Scientist: The target is methylated-DNA--protein-cysteine methyltransferase from Candidatus Peregrinibacteria.

Target sequence, possibly a single domain: MSYATDHRRGYYESPIGLLEVRGTNKGIFSIVFTEEEKEDADVHEELQPCMDQLHKYFLGEAQHFHSLPLALHSTDFQLKVWEYLLGVPYGETVSYGEVAKAIGEPKAVRAVGTAVGRNPLMLLVPCHRVLPVSGEVGEYAHGSWRKEWLLRHEKAQSCITPVSSQ

Starting minibinder: SRIEELEREIRILEEIIEILEEELRRVVGARKQARAENGGGDSEESLILKRRIDVLAFILRFLYRPRRIRRKELAEALAAQ

The predicted pose of the binder on its target:
């Protein structure tokens, strides 16, 4: 059964695909890349702050998401992983092993990878900032090319020198 | 053929998008520099640059949609072969 009676839905056309944002009165619970819009998607003012922040992120104008109510509902282990990821700075990366150690589960590297891949809030919970020790981009729930784009995007904005001044 | 038409349309969109994205990056960088020179706040110059960013971003989002749709259609046409 659809969630249409009690959830809100909005769409943002990004340089790497269509983002669908879904929320309830308790907060945003889903930000995912999708191929199609649902027909009842427009005009939810409650989602506008999230849409504005996504816009600024892709422009390179903003490095942080803030003041957005989030409805993260999952296992305690998943929440530990995602809460740690919220603290990984823009333009930086961590390894899966570093995440496992930071949440007090140093031997749970594989389980961390699974939790990272199940992130329901693309961009807001920056799972794209987690890499294997090798540094290879690897797997990303919505395509490795998107993860590569996001990493390049953040790196470029972190070290900006005006191109015409060079 | 339909595949050849989609490939051509995608190439045209990608070329236009690339040009506009390069300009957007330049203007965003210029605004950041202008703001840095004004103690982190907006000056008259940085507000003009903001308006240019808004226009470029609007145009790009208008182009991202048809590119995505054409890419999906191309993938479907190739899978049907």
């Amino acid at each position: 059964m659809s969630y249409a009676t009690d959830h809100r839905r909005g769409y943002y056309e990004s340089p790497i695909g269509l983002l669908e944002v879904r929320g309830t009165n308790k907060g945003i619970f889903s930000i995912v890349f999708t191929e199609e819009e649902k027909e009842d998607a427009d005009v939810h003012e409650e989602l506008q702050p999230c849409m504005d922040q996504l816009h600024k992120y892709f422009l390179g104008e903003a490095q942080h998401f803030h003041s957005l109510p989030l409805a993260l509902h999952s296992t305690d282990f998943q929440l530990k992983v995602w809460e740690y990821l919220l603290g990984v700075p823009y333009g930086e990366t961590v390894s899966y092993g570093e995440v496992a150690k930071a949440i007090g589960e140093p031997k749970a590297v594989r389980a961390v990878g699974t939790a990272v891949g199940r992130n329901p809030l693309m961009l807001l919970v920056p799972c794209h900032r987690v890499l294997p020790v090798s540094g290879e981009v690897g797997e990303y729930a919505h395509g490795s090319w998107r993860k590569e784009w996001l990493l390049r995007h953040e790196k470029a904005q972190s070290c900006i020198t005006p191109v015409s001044s060079q | 053929s339909r595949i050849e038409e989609l490939e051509r349309e995608i190439r045209i969109l990608e070329e236009i998008i690339e040009i506009l994205e390069e300009e957007l990056r330049r203007v965003v960088g210029a605004r950041k520099q202008a703001r840095a020179e004004n103690g982190g706040g907006d000056s008259e110059e940085s507000l003009i640059l903001k308006r240019r960013i808004d226009v470029l971003a609007f145009i790009l989002r208008f182009l991202y949609r048809p590119r995505r749709i054409r890419r999906k259609e191309l993938a479907e046409a190739l899978a049907a072969q």

All structures and outcomes here are a model's predictions, untested by experiment.

What does R68L do to the binder?

Colleague: Binder R68, in helix 2, forms a salt bridge with target E13, rests against G17 and L18, and hydrogen-bonds to the E35 backbone. Leucine is predicted to impair binding severely. The model cannot place this candidate reliably, probably because leucine supplies neither the charge nor the hydrogen bond. The starting design remains the baseline.

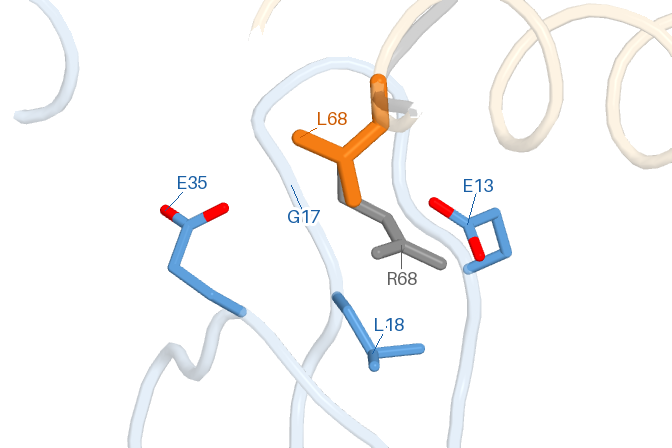
R68L overlaid on the baseline pose, with the old side chain gray, the new one orange, and target E13, G17, L18 and E35 blue. Throughout, dashed lines are the polar contacts of just the one model drawn; only those that persist from model to model count as bonds in the text.

Scientist: What about L24I/R68H/K72T?

Colleague: Besides R68, this changes L24 in helix 1, which lies against target L59, and K72 in helix 2, which pairs with target E36. The candidate is far less likely to bind, by the model, and is dropped. No dependable pose emerges. Threonine and a mostly neutral histidine may suit the acidic patch poorly, though the mutations' effects cannot be separated.

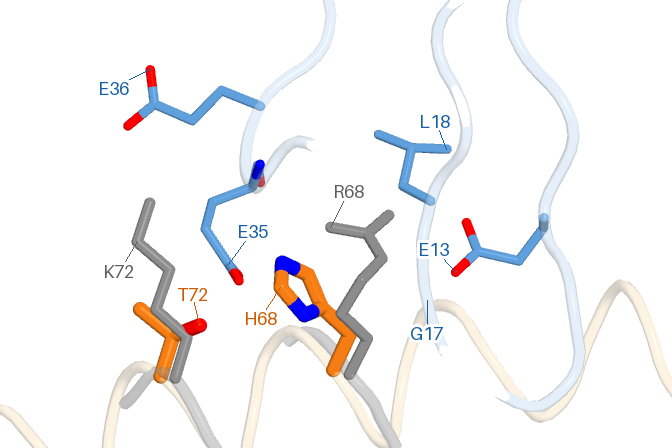
R68H/K72T overlaid on the baseline pose, with target E13, G17, L18, E35 and E36.

Scientist: And R61Q?

Colleague: Binder R61, in helix 2, leans on target Y12. The mutation is expected to help. Glutamine keeps that contact and adds a hydrogen bond to the backbone of target E13, so its shorter, neutral amide seems to fit this strand better. R61Q joins the baseline.

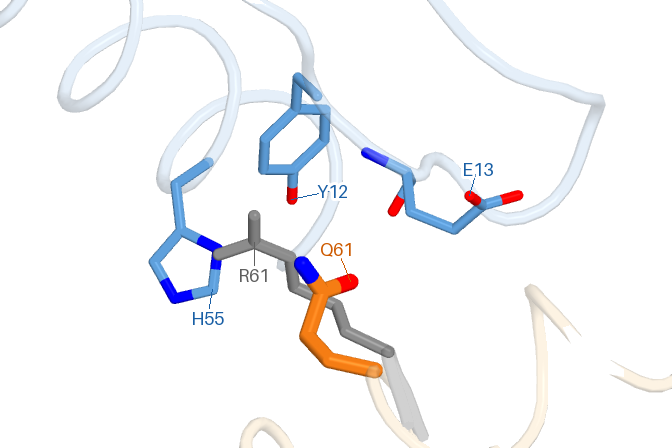
R61Q with target Y12, E13 and H55.

Scientist: How does L24V/G29N/A75R fare?

Colleague: In helix 1, L24 contacts target L59 and G29 grazes target P162, while A75 in helix 2 has no regular partner. Together the mutations are predicted to improve binding, and all carry forward. V24 only brushes target L59, and N29 skims target Q157, C159 and T161, but R75 gains a salt bridge with target E35. Extending the charge pairing along that acidic loop is a plausible reason, though it is not isolated.

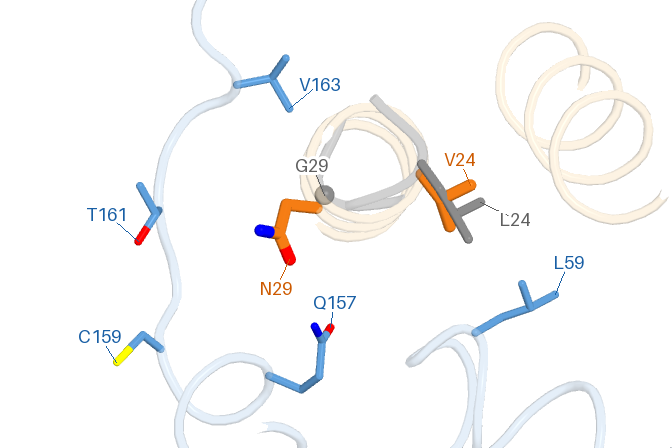
L24V/G29N with target L59, Q157, C159, T161 and V163.

Scientist: What happens with I16K/R25Q?

Colleague: Both sit in helix 1, where I16 has no lasting target contact and R25 just reaches target Q157. The pair is expected to hurt, so the baseline stands. K16 finds no partner, while Q25 hydrogen-bonds to target Q157. These contacts don't explain the decline.

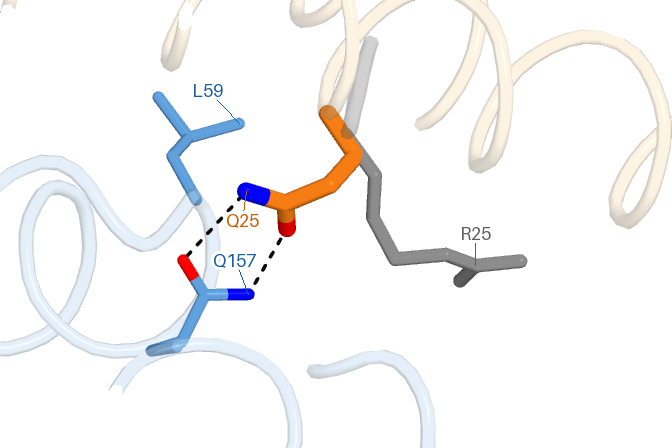
R25Q with target L59 and Q157.

Scientist: And R31N/I53D?

Colleague: R31 in helix 1 forms a salt bridge with target E61, and I53 in helix 2 lightly contacts target L59 and E61. By the model, binding becomes much less likely, with no reliable placement, and the candidate is discarded. Removing a positive charge while adding a negative one near that glutamate could turn attraction into repulsion.

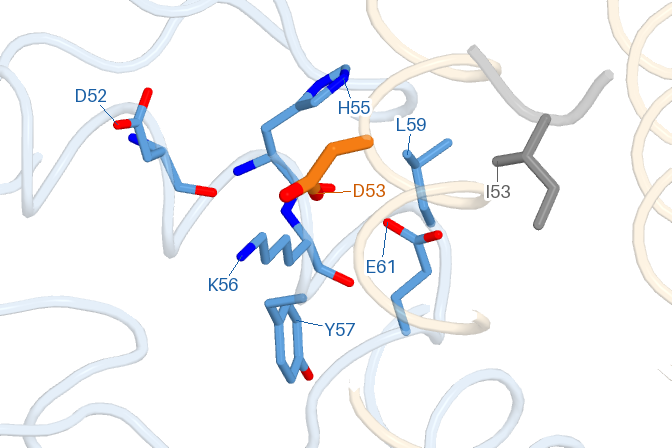
I53D overlaid on the baseline pose, with target residues including H55, L59 and E61.

Scientist: What of R26M/V28Y/K72A?

Colleague: In helix 1, R26 grazes target V163 and S164, and V28 sits against target E61. K72 has its salt bridge to target E36. This set is predicted to impair binding greatly and is not kept. The pose is uncertain. The missing lysine charge or crowding by tyrosine could be responsible, but no single mutation can be blamed.

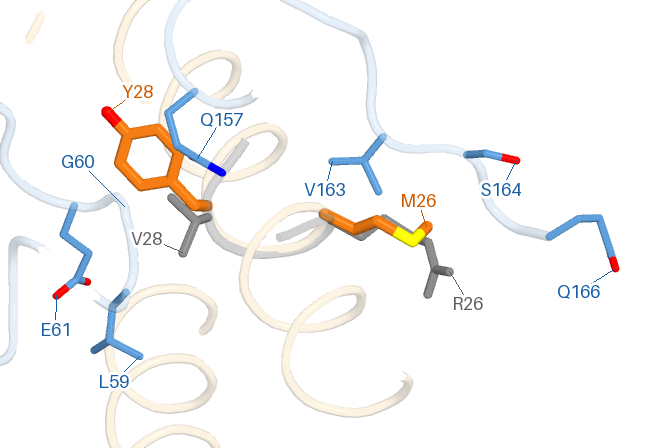
R26M/V28Y overlaid on the baseline pose, with target residues including E61, V163 and S164.

Scientist: How about A30W/R65Y?

Colleague: A30 in helix 1 touches target V163. R65 in helix 2 lies along target E13 and pairs with target E37. The change is expected to hurt badly, leaving the baseline in place. W30 still meets target V163, but Y65 loses the salt bridge and hardly reaches target E13. Binder R31 also loses its bridge to target E61. Weaker charge pairing is a likely cause, though tryptophan's bulk may contribute.

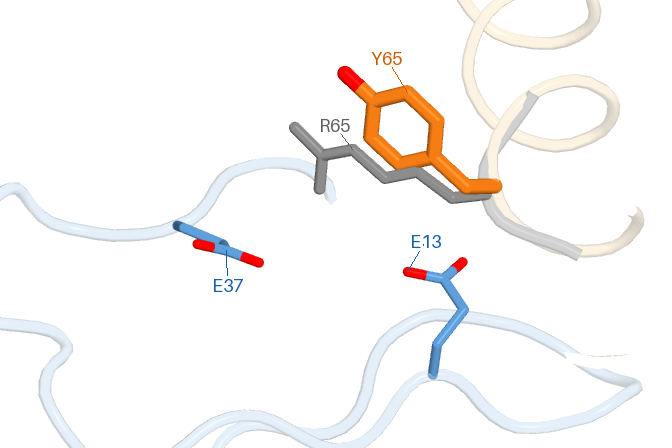
R65Y with target E13 and E37.

Scientist: What does E7R/Q33R do?

Colleague: Both are in helix 1, with E7 making no consistent contact and Q33 skimming target V163. Predicted binding is essentially unchanged, and the pair is not adopted. R7 remains unpartnered and R33 still skims that valine. Binder N29 gains contact with target I160, to no evident benefit.

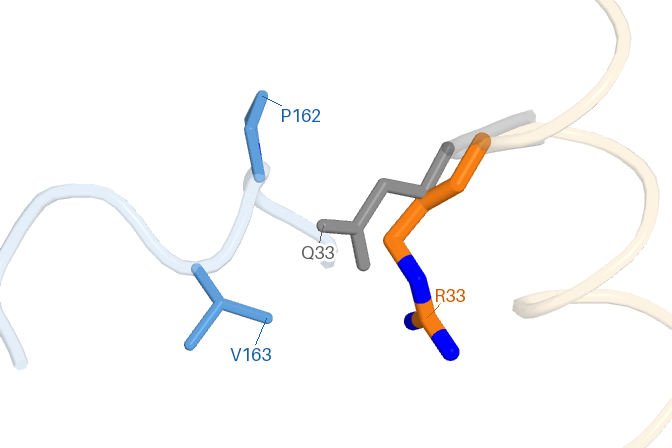
Q33R with target P162 and V163.

Scientist: And Y64F/R68V/R75Q?

Colleague: All lie in helix 2. Y64 covers target E13, S14 and P15. R68 engages target E13, L18 and the E35 backbone, while R75 pairs with that glutamate's side chain. The model makes this candidate far less likely to bind, and it is set aside. It has no trustworthy pose, plausibly because arginines facing the acidic patch are gone. The role of the tyrosine hydroxyl stays unresolved.

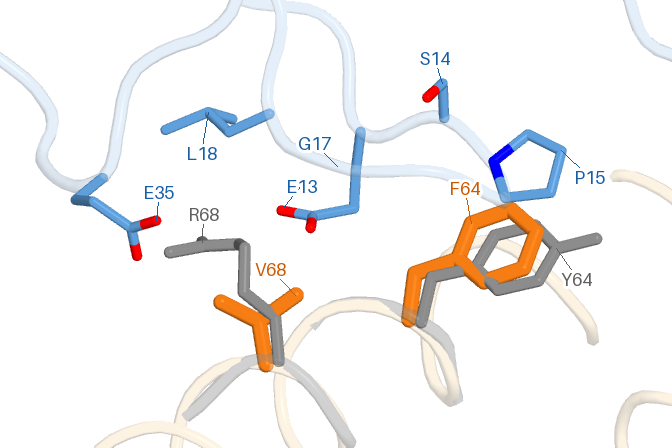
Y64F/R68V overlaid on the baseline pose, with target E13, S14, P15, G17, L18 and E35.

Scientist: What comes of R25E/R67Y?

Colleague: R25 lightly touches target Q157, and R67 in helix 2 hydrogen-bonds to the backbone of target P15. These mutations are predicted to impair binding sharply, so neither stays. The binder shifts, with E25 grazing target A156 and Q157, Y67 holding no stable contact, and R31 losing its bridge to target E61. The backbone bond may help set the binder's orientation, though the charge reversal could also disturb it.

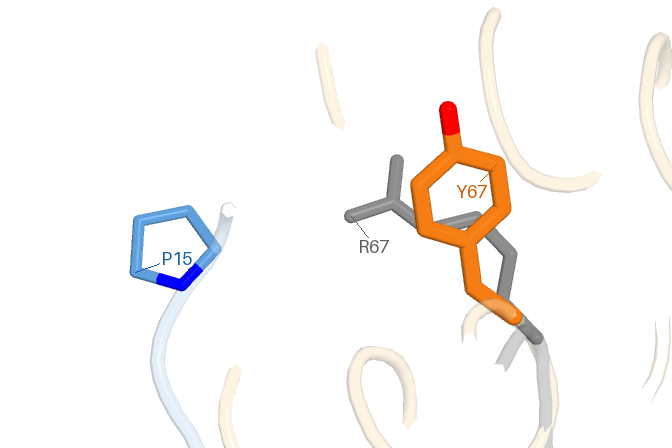
R67Y with target P15.

Scientist: How does Q33R/F62P fare?

Colleague: Q33 brushes target V163, and F62 in helix 2 has no persistent target contact. This candidate is more likely to bind, by the model, and becomes the baseline. R33 skims target I160 and T161, and P62 has no partner. Elsewhere, binder K32 gains a hydrogen bond to target Q157, and binder K50 a salt bridge to target E61. Proline often bends or breaks a helix and might reposition these residues, but neither mutation appears alone to settle the credit.

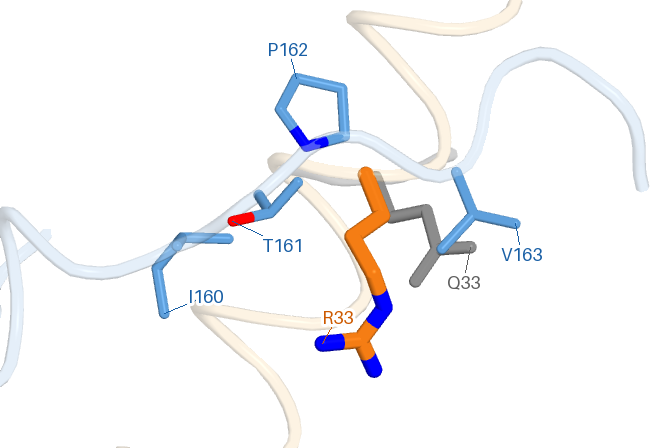
Q33R with target I160, T161, P162 and V163.

Scientist: What about D42E/I48R?

Colleague: Neither D42, in the binder's loop, nor I48, in helix 2, steadily touches the target. The pair is expected to make little difference, and the baseline holds. The new side chains find no partners either, which probably explains it.

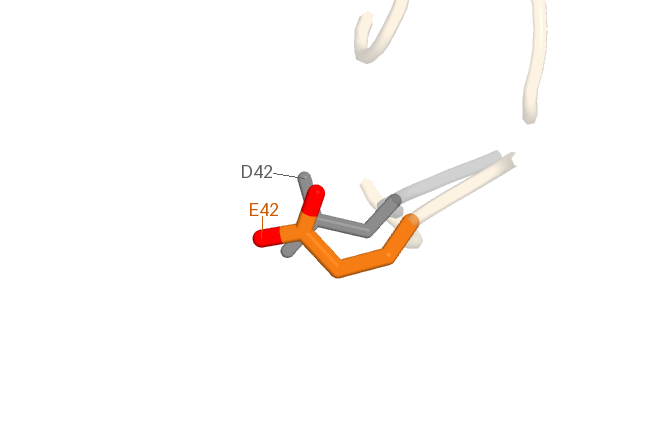
D42E, with no target residue close enough to draw.

Scientist: And E21F?

Colleague: Binder E21, in helix 1, just reaches target P15. The model finds binding about as likely as before, so the mutation is left out. F21 settles against target W149, while binder V24, R25 and V28 gain packing with target L59, A156 and G60, respectively. However, binder R68 loses its packing with target E13 and G17, so gains and losses may cancel.

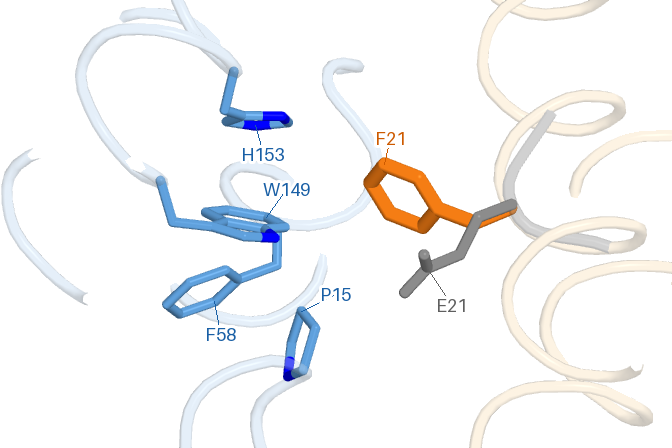
E21F with target P15, F58, W149 and H153.

Scientist: What does R65Y do alone?

Colleague: In this baseline, R65 rests on target E13 and forms salt bridges with target E13 and E37. Tyrosine is expected to hurt and is not retained. It preserves the packing but not the bridges, and binder R68 loses contact with target G17. This suggests that the position needs charge as well as bulk.

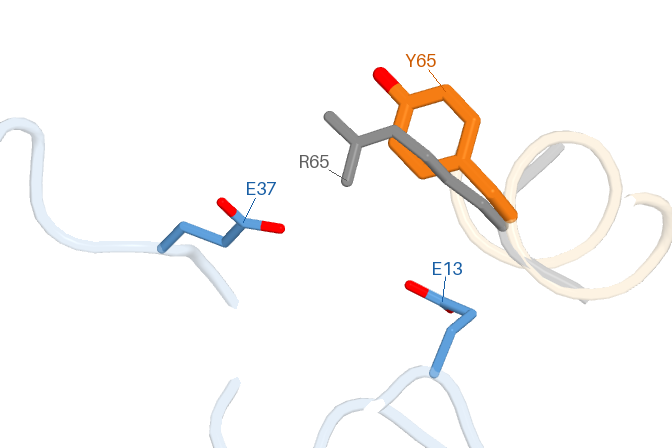
R65Y beside target E13 and E37.

Scientist: How about K32P/Y64V?

Colleague: K32 in helix 1 hydrogen-bonds to the backbones of target G60 and Q157 and to the latter's side chain. Y64 lies over target S14 and P15. The pair is predicted to impair binding heavily and is rejected. The model settles on no convincing pose. Proline cannot make lysine's bonds and may distort the helix, while valine offers less surface than tyrosine, so either could matter.

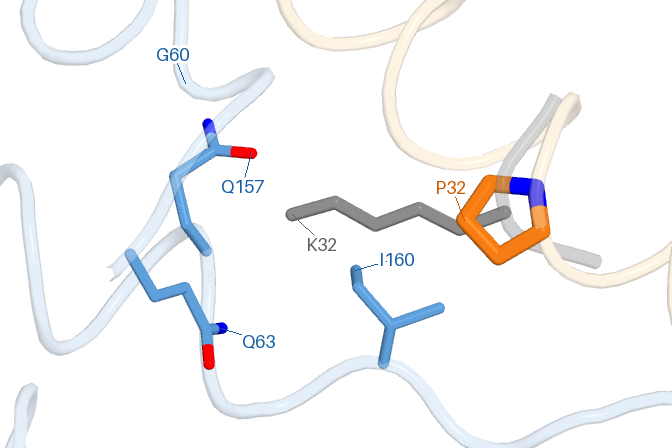
K32P overlaid on the baseline pose, with target G60, Q63, Q157 and I160.

Scientist: Which design comes out best overall?

Colleague: The one carrying L24V/G29N/Q33R/R61Q/F62P/A75R. By the model, it is far more likely to bind than the starting design, and its interface is predicted with confidence.

Its sequence is: SRIEELEREIRILEEIIEILEEEVRRVVNARKRARAENGGGDSEESLILKRRIDVLAFILQPLYRPRRIRRKELREALAAQ

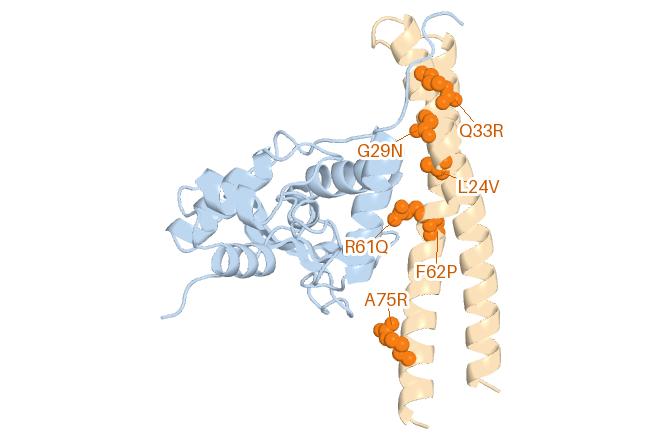
The whole final complex, with the target pale blue, the binder pale orange and side chains that differ from the start as orange spheres.

Scientist: So what does this target want from a binder?

Colleague: The predictions favor long, positive side chains along helix 2, facing the target's glutamates. Binder R65 pairs with target E13 and E37, R68 with target E13, K72 with target E36, and R75 with target E35. The evidence is most direct for R65 and R68, each mutated alone. Nearby, the model prefers glutamine to arginine at binder position 61, where it ends up hydrogen-bonding to target Y12 and the E13 backbone. The binder's aromatic Y64 covers target S14 and P15, and its R67 bonds to that proline's backbone.

Around target L59 and E61, the favored design supplies positive R31 and K50 and nonpolar V28, I53 and A57, while binder K32 donates hydrogen bonds to target G60 and Q157. Support here comes only from contacts and combined mutations.

The predictions argue against replacing the interface's salt-bridging or backbone-bonding arginines and lysines with uncharged residues. They probably also disfavor more negative charge near target E61, which already has binder D54 close by. Extra packing appears to offer little when it loosens contacts at the acidic patch.